# Mutating an antibody Fv against a phage regulatory protein

The target was a phage regulatory protein from Methylovorus glucosotrophus.

Target sequence: MFRMDKHQKNVVDQVISLIEGGRPALAAALDISEQAIHKWVKSGRIPTERVRDVEELINFQITRYEMRPDIYGTQPENKAA

Starting Fv, with the heavy chain (HC) and light chain (LC) each numbered sequentially: VH: QVQLVQSGAEVKKPGSSVKVSCKASGGTVDYLVISWVRQAPGQGLEWMGWIARKSGETNYAQKFQGRVIITADESSNTAYMELNSLKSEDTAVYYCAKTYRIRLRNLGIYLFYISGIWGQGTMVTVSS VL: DIVLTQTPLSLPVSLGDQASISCRSSQSLLDSNGNTYLHWYLQKPGQSPKLLIYKVSNRASGVPDRFSGSGSGTDFTLKISRVEAEDLGVYFCSQLDSNGRFTFGAGTKLELK

Folding the sequences together gives this model.
């Protein structure tokens, strides 16, 4: 299992940067704990069951194909966000 | 999941005040926005105001401005709605409800609505 | 304050019917960013309201696709393509104004003929 370097901007960090209020605001929006968000940050992964919720929450600025390419593959269309 | 538990039913006399509590538990409570909505028997829904719990920012319906005070206690994860100068027409079930307010850095306010997560309601009866 | 007027106030139906509920606002709900904060709720007897539709046409999680919302400006519609028994109750529209204040329509009672 490969772990992303915490100094690289992973997809979880990118999601957090889009939301005013950061981690606490994201946690409140998803109705989960900040500790859960912390685990996502450390792993660099959004859990499979949360991908669609997060995608919608951020107005599709980061897509499921960017969050979990291991599950969804590459995006079939080449579109501007 | 956030759960909202409200204080018990109250019987009040006209001219008095009532203070209803709404305790949040589960999930992240710091950035919670809470709306207060009432429903008189057999009537529709009436939004009273909201509080953004972390900042203390409030907003009140015009009808209730000057009579309602919405506060939050950070240490107990509890929001309060106090309604003053009670009249018989204030007899209603009072609900607290989680309100989504999502601001995106590049877009400003993106989502702002009263969610499907409501407290159980508090019956307040105002009678002489 | 923005006033929401729902019609009809009572809508008798048979199961399997299509139902249509109107919500009209006293002024346009289109904000300067192109957003419209018009929402729909269902309240079943003895229960708190449940969110159905947010921002005109977006179904909340778990809401069946027989529910659809549409409209713009001042005129909005909730449609139920095939009414089921669990759909009976009172439907409310709600809006958020530019000052961050909510209002509700008076409600439409969906009931069996």
């Amino acid at each position: 299992m490969f772990r992303m370097d915490k100094h690289q901007k992973n997809v979880v960090d990118q999601v957090i940067s889009l939301i005013e209020g950061g981690r606490p605001a994201l946690a409140a929006a998803l109705d989960i704990s900040e500790q859960a968000i912390h685990k996502w940050v450390k792993s660099g992964r959004i859990p499979t069951e949360r991908v669609r919720d997060v995608e919608e929450l951020i107005n599709f600025q980061i897509t499921r194909y960017e969050m979990r390419p291991d599950i969804y593959g590459t995006q079939p269309e080449n579109k501007a966000a | 999941q956030v759960q909202l538990v409200q204080s018990g039913a109250e019987v009040k006399k006209p001219g008095s005040s009532v203070k209803v509590s709404c305790k949040a538990s589960g999930g992240t409570v710091d950035y919670l926005v809470i709306s207060w909505v009432r429903q008189a028997p057999g009537q529709g829904l009436e939004w009273m105001g909201w509080i953004a719990r972390k900042s203390g920012e409030t907003n009140y319906a015009q009808k209730f401005q000057g009579r309602v005070i919405i506060t939050a206690d950070e240490s107990s994860n509890t929001a309060y709605m106090e309604l003053n100068s009670l009249k018989s027409e204030d007899t209603a079930v009072y609900y607290c409800a989680k309100t989504y307010r999502i601001r995106l850095r590049n877009l400003g306010i993106y989502l702002f609505y009263i969610s499907g997560i409501w407290g159980q309601g508090t019956m307040v009866t105002v009678s002489s | 304050d923005i006033v929401l007027t729902q019609t009809p106030l009572s809508l008798p139906v048979s199961l399997g019917d299509q139902a249509s509920i109107s919500c009209r606002s006293s002024q346009s709900l289109l904000d300067s960013n192109g957003n419209t904060y018009l929402h729909w709720y269902l309240q079943k007897p003895g229960q708190s309201p449940k969110l159905l539709i947010y921002k005109v046409s977006n179904r909340a999680s778990g809401v069946p696709d027989r529910f659809s919302g549409s409209g713009s400006g001042t005129d909005f519609t909730l449609k139920i393509s095939r009414v089921e028994a669990e759909d009976l109750g009172v439907y409310f529209c709600s809006q958020l104004d530019s000052n961050g204040r909510f209002t509700f329509g008076a409600g439409t009672k969906l009931e069996l003929k």

All structures and changes in binding described here were predicted by computer, and none was measured in the lab.

## Round 1

The first mutations were HC Tyr100Asn + Arg105Lys, both in CDR-H3. The tyrosine had rested on target Ala29, and the arginine had shared a backbone hydrogen bond with target Leu18. The pair was predicted to boost binding, and this variant replaced the starting design as the reference, the basis for further mutation and comparison.

HC Lys105 kept that bond, added one to the backbone of target Ser17, and lay along Ser17 through Glu20. This wider contact may have outweighed the loss of steady contact at HC position 100 and of a salt bridge between HC Lys98 and target Asp31.

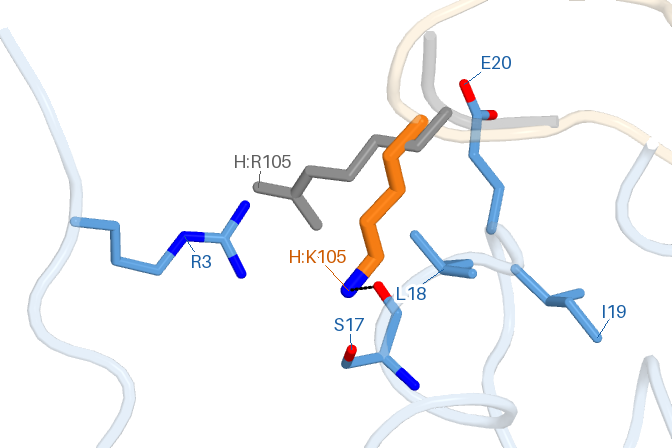
HC Arg105Lys is shown with the old side chain in gray, the new one in orange, and target residues, including Ser17 through Glu20, in blue. Each close-up shows one of several predicted models, with close polar atoms joined by dashes; the text goes by what most predictions agree on, which may be fewer bonds.

## Round 2

HC Asp30Phe + Asn106Phe replaced an aspartate near the like-charged target Glu34 and an asparagine hydrogen-bonded to target Gln61. The variant was predicted to bind far worse.

HC Phe30 reached target Pro24, but HC Phe106 found no lasting partner, and HC Lys105 slipped off target Ile19 and Glu20. These losses apparently exceeded any relief from charge repulsion.

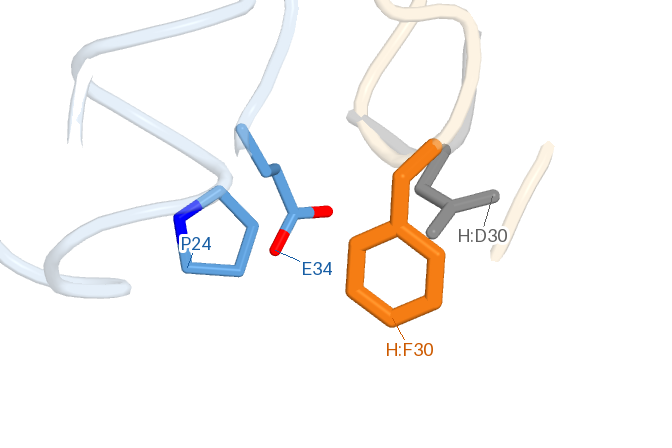
HC Asp30Phe is shown with target Pro24 and Glu34.

## Round 3

Next came HC Tyr31Trp + Leu104Ala. The CDR-H1 tyrosine had covered target Gly21, Pro24 and Ala25, while the CDR-H3 leucine had nestled against target Ile19 and Ile58. The predicted effect was strongly negative.

No reliable arrangement of the complex emerged. Alanine may have been too short to reach the isoleucines, or tryptophan too bulky for its site.

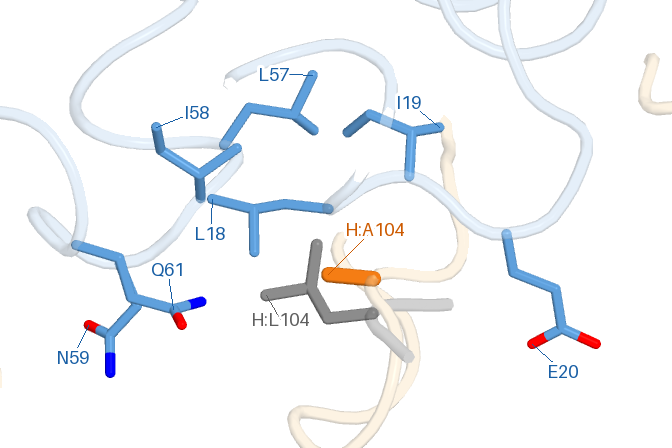
HC Leu104Ala appears near target Ile19 and Ile58.

## Round 4

HC Gly27Tyr + Lys98Arg + Leu104Met changed a CDR-H1 glycine with no steady contact, a lysine bonded to the backbone of target Ala28, and the leucine beside target Ile19 and Ile58. The combination underperformed in silico.

HC Tyr27 engaged target Asp31 through Ser33, and HC Arg98 formed a salt bridge with Asp31. However, HC Met104 retained only Ile58, and HC Leu107 left target Asn59, so looser CDR-H3 packing may have outweighed the gains.

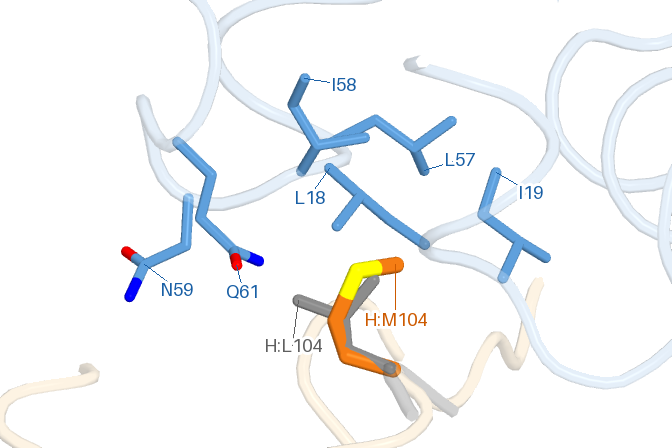
HC Leu104Met is drawn with target Ile19, Ile58 and Asn59.

## Round 5

HC Leu104Asn + HC Tyr110Val + LC Tyr54Val altered the same leucine and two tyrosines. HC Tyr110 had contacted target Leu57 and Asn59, and LC Tyr54, in the framework, had hydrogen-bonded to target Glu56. These mutations were predicted to diminish binding sharply.

The Fv could not be placed with confidence. A polar amide probably suited the isoleucines poorly, and valine side chains could not replace the tyrosines' hydrogen bonds.

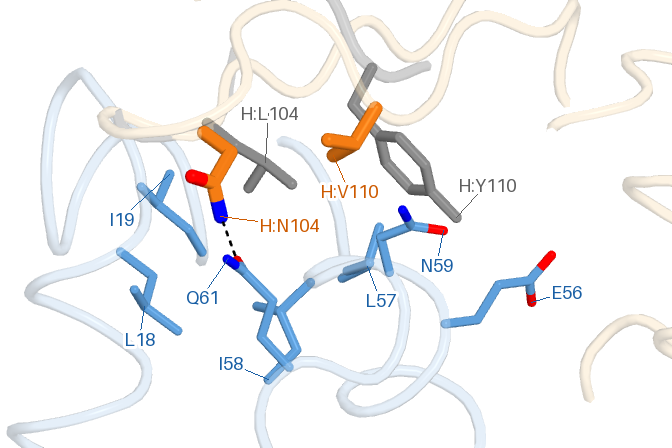
HC Leu104Asn + Tyr110Val is shown with target Ile19 and Glu56 through Asn59.

## Round 6

HC Tyr31His + HC Leu104Tyr + LC Tyr54Leu revisited the contacts around target Pro24, Ile19 and Glu56, respectively. The set was computed to be highly unfavorable.

With no dependable model of the complex, the cause remained uncertain. An aromatic ring at HC position 104 may have crowded a space that fitted leucine.

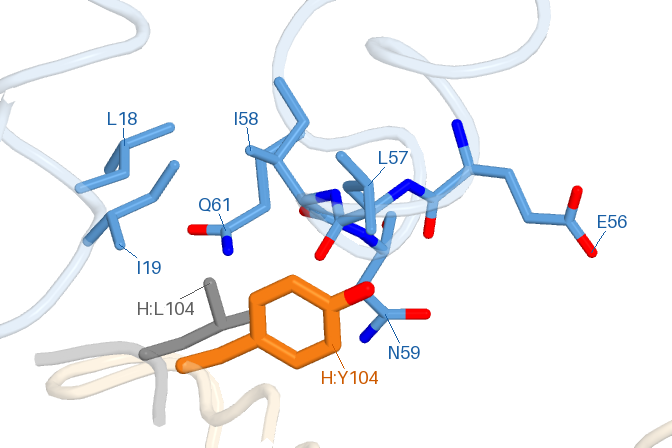
HC Leu104Tyr, laid onto the reference pose, appears beside target Ile19 and Ile58.

## Round 7

In HC Thr28Ile + Lys98Asn, both original residues had hydrogen-bonded to the target backbone, the threonine at Ile32 and the lysine at Ala28. The threonine had also touched target Ala27 and Ala28. Predicted binding was much worse.

HC Ile28 made no persistent contact, and HC Asn98 only grazed Ala28. Isoleucine's lack of a hydroxyl and asparagine's short reach were plausible causes.

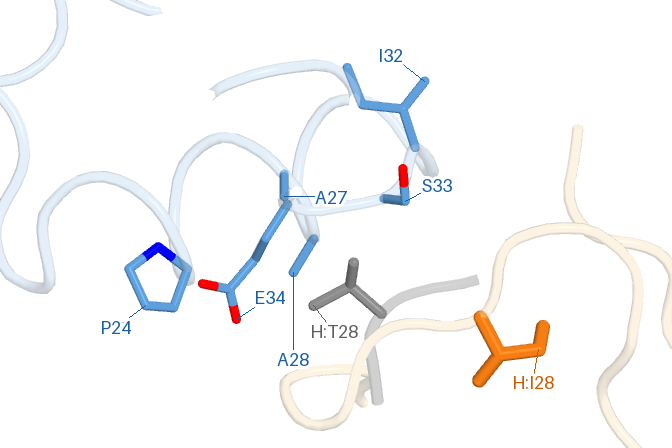
HC Thr28Ile is shown with target Ala27, Ala28 and Ile32.

## Round 8

HC Thr28Ile + HC Leu111Glu + LC Tyr54Leu replaced that threonine again, along with a leucine against target Leu57 and the tyrosine bonded to target Glu56. The predicted effect was negative.

This time HC Ile28 lay against target Ile32 through Glu34, but the other two positions disengaged. Glutamate was probably a poor match for hydrophobic Leu57 and its acidic neighbor.

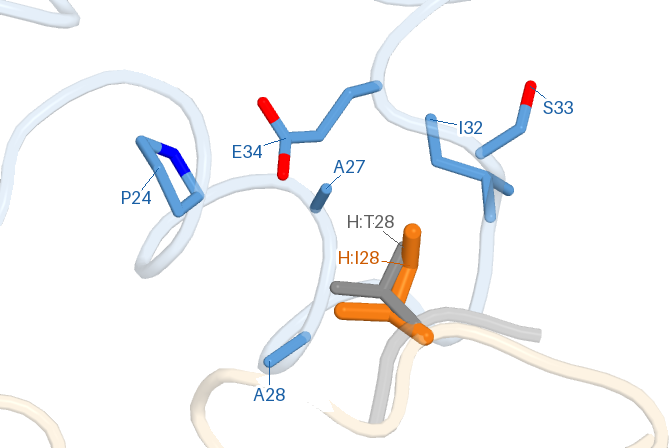
HC Thr28Ile is drawn with target Ile32, Ser33 and Glu34.

## Round 9

HC Lys98Tyr + Lys105Phe put aromatic rings where lysines had bonded to the target backbone at Ala28 and Ser17. The variant underperformed badly in silico.

Its binding geometry was too uncertain to interpret. Rigid rings may have been unable to reach backbone carbonyls as the flexible lysines had.

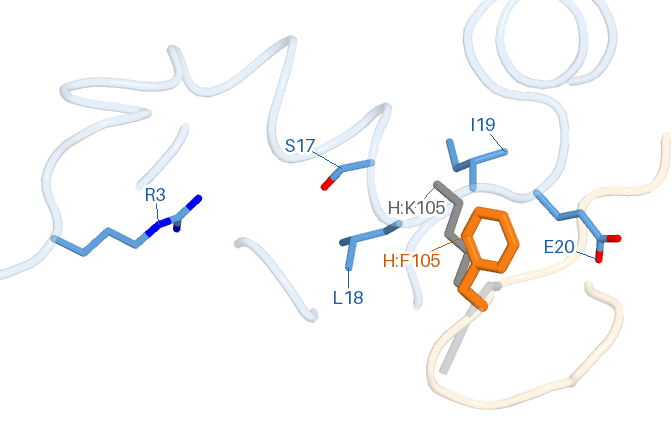
HC Lys105Phe appears alongside target Ser17 through Glu20.

## Round 10

HC Gly27Arg + Arg103Lys changed the unengaged glycine and an arginine paired, backbone to backbone, with target Glu20. Predicted binding was essentially unchanged, and the Round 1 reference stayed.

HC Lys103 preserved the pairing, as expected for a main-chain bond. HC Arg27 met target Ile32 and Ser33 while HC Thr28 left target Ala27 and Ala28, perhaps an even trade.

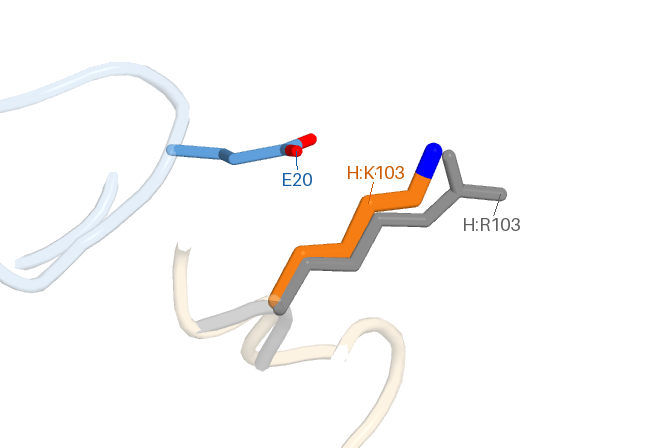
HC Arg103Lys is shown with target Glu20.

## Round 11

HC Lys98Phe + Leu104Met + Tyr110Gln altered the hydrogen bond to target Ala28, the packing against Ile19 and Ile58, and the contacts with Leu57 and Asn59. Together they were predicted to diminish binding greatly.

No credible complex resulted. Because HC Met104 had allowed one in Round 4, the other mutations probably contributed, for instance through phenylalanine's lack of a side-chain hydrogen bond donor.

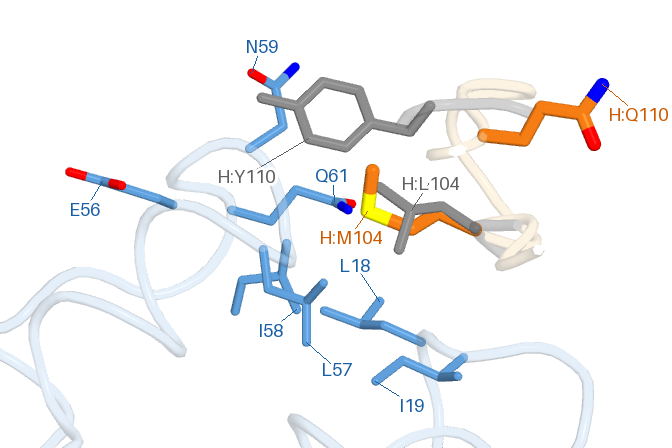
HC Leu104Met + Tyr110Gln is drawn with target Ile19 and Leu57 through Asn59.

## Round 12

HC Tyr113His + LC Asn33Tyr + LC Asn35Arg changed residues in CDR-H3 and CDR-L1 that had lacked steady contact with the target. The variant outperformed the reference in silico and took its place.

The Fv shifted, and HC His113 met target Asp53 and Leu57. LC Tyr33 lay against target Asn59 and Phe60, while LC Arg35 hydrogen-bonded to Asn59 and the Glu56 backbone. Target Asp31 regained its salt bridge with HC Lys98 and bonded to HC Asn100, though it lost a bond to HC Val2. Recruiting CDR-L1 likely helped, but no single mutation could be credited.

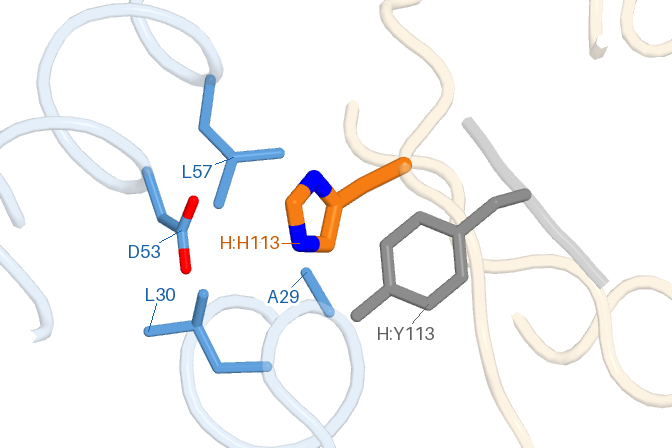
HC Tyr113His appears with target Asp53 and Leu57, with the old binder laid onto the new pose.

## Round 13

HC Tyr31Asn + HC Asn100Ser + LC Arg35Lys followed. The tyrosine had touched target Gly21 and Ala25, the asparagine had bonded to Ala29 and Asp31, and the arginine had engaged Glu56, Asn59 and Phe60. The change was computed to be very unfavorable.

The Fv moved, losing the Gly21 contact and these residues' hydrogen bonds to Ala29, Asp31 and Glu56. HC Leu111 also left target Leu57 and Asn59. The shorter side chains presumably loosened several anchors at once.

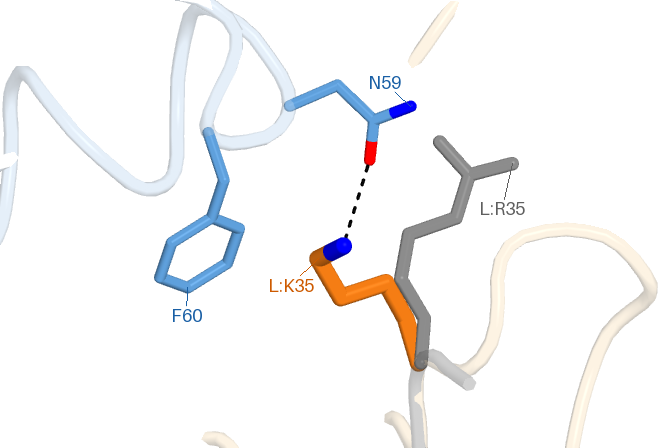
LC Arg35Lys is shown near target Asn59 and Phe60, with the old binder laid onto the new pose.

## Round 14

HC Ile114Asn + LC Tyr54Leu replaced an isoleucine that had only brushed target Asp31 and a tyrosine by then hydrogen-bonded to target Asp53. The variant was predicted to bind worse.

Neither new residue held a contact, and HC Thr28, Asn100 and His113 each lost an interaction. Removing the tyrosine hydroxyl may have left Asp53 without a suitable partner.

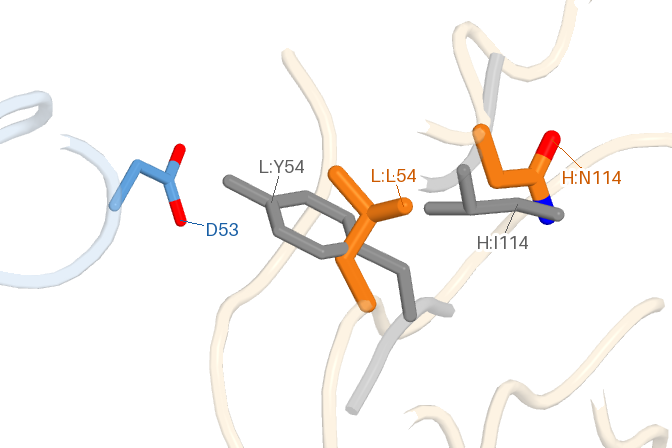
LC Tyr54Leu + HC Ile114Asn is drawn with target Asp53.

## Round 15

In HC Ile102Val + LC Tyr33Glu, the isoleucine had touched target Ile19, Ala29 and Leu57, and the tyrosine had touched target Asn59 and Phe60. The predicted effect was positive, and both mutations were kept.

HC Val102 retained Ile19 and Leu57, LC Glu33 retained Phe60, and HC His113 left Leu57. These reduced contacts did not explain the improvement.

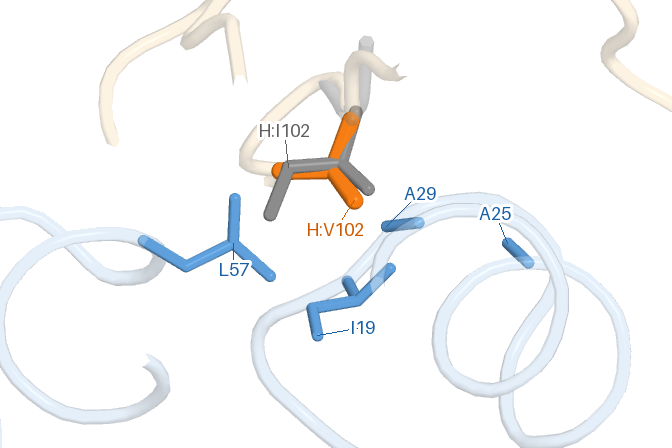
HC Ile102Val is shown among target Ile19, Ala25, Ala29 and Leu57.

## The resulting design

The Round 15 variant was the best overall and was predicted to bind far better than the starting Fv, through a confidently modelled interface. It carried HC Tyr100Asn + Ile102Val + Arg105Lys + Tyr113His and LC Asn33Glu + Asn35Arg.

Final sequence: VH: QVQLVQSGAEVKKPGSSVKVSCKASGGTVDYLVISWVRQAPGQGLEWMGWIARKSGETNYAQKFQGRVIITADESSNTAYMELNSLKSEDTAVYYCAKTNRVRLKNLGIYLFHISGIWGQGTMVTVSS VL: DIVLTQTPLSLPVSLGDQASISCRSSQSLLDSEGRTYLHWYLQKPGQSPKLLIYKVSNRASGVPDRFSGSGSGTDFTLKISRVEAEDLGVYFCSQLDSNGRFTFGAGTKLELK

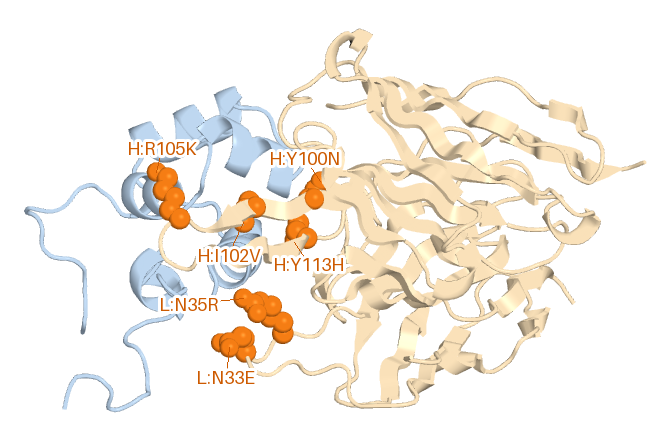
The whole complex is shown with the target in pale blue, the binder in pale orange and the mutated side chains as orange spheres.

## What the predictions favored

Because mutations always came in groups, preferences at single positions remained inferences. The predictions favored aliphatic CDR-H3 residues, HC Val102, Leu104 and Leu111, against the hydrophobic patch of target Ile19, Leu57 and Ile58. Beside them, HC Arg103 (or lysine) and Lys105 paired with the target backbone at Glu20 and Leu18, and HC Tyr31 covered target Pro24 and Ala25.

Around this core, they favored hydrogen bond donors and positive charges facing the target's acidic residues: HC Lys98 and Asn100 at Asp31, and LC Arg35, Tyr54 and Lys55 around Asp53 and Glu56. They argued against putting polar groups on the hydrophobic patch or trading hydrogen-bonding side chains for nonpolar ones. Every variant that replaced HC Thr28, Tyr31, Lys98 or Leu104, or LC Tyr54, was predicted to bind worse.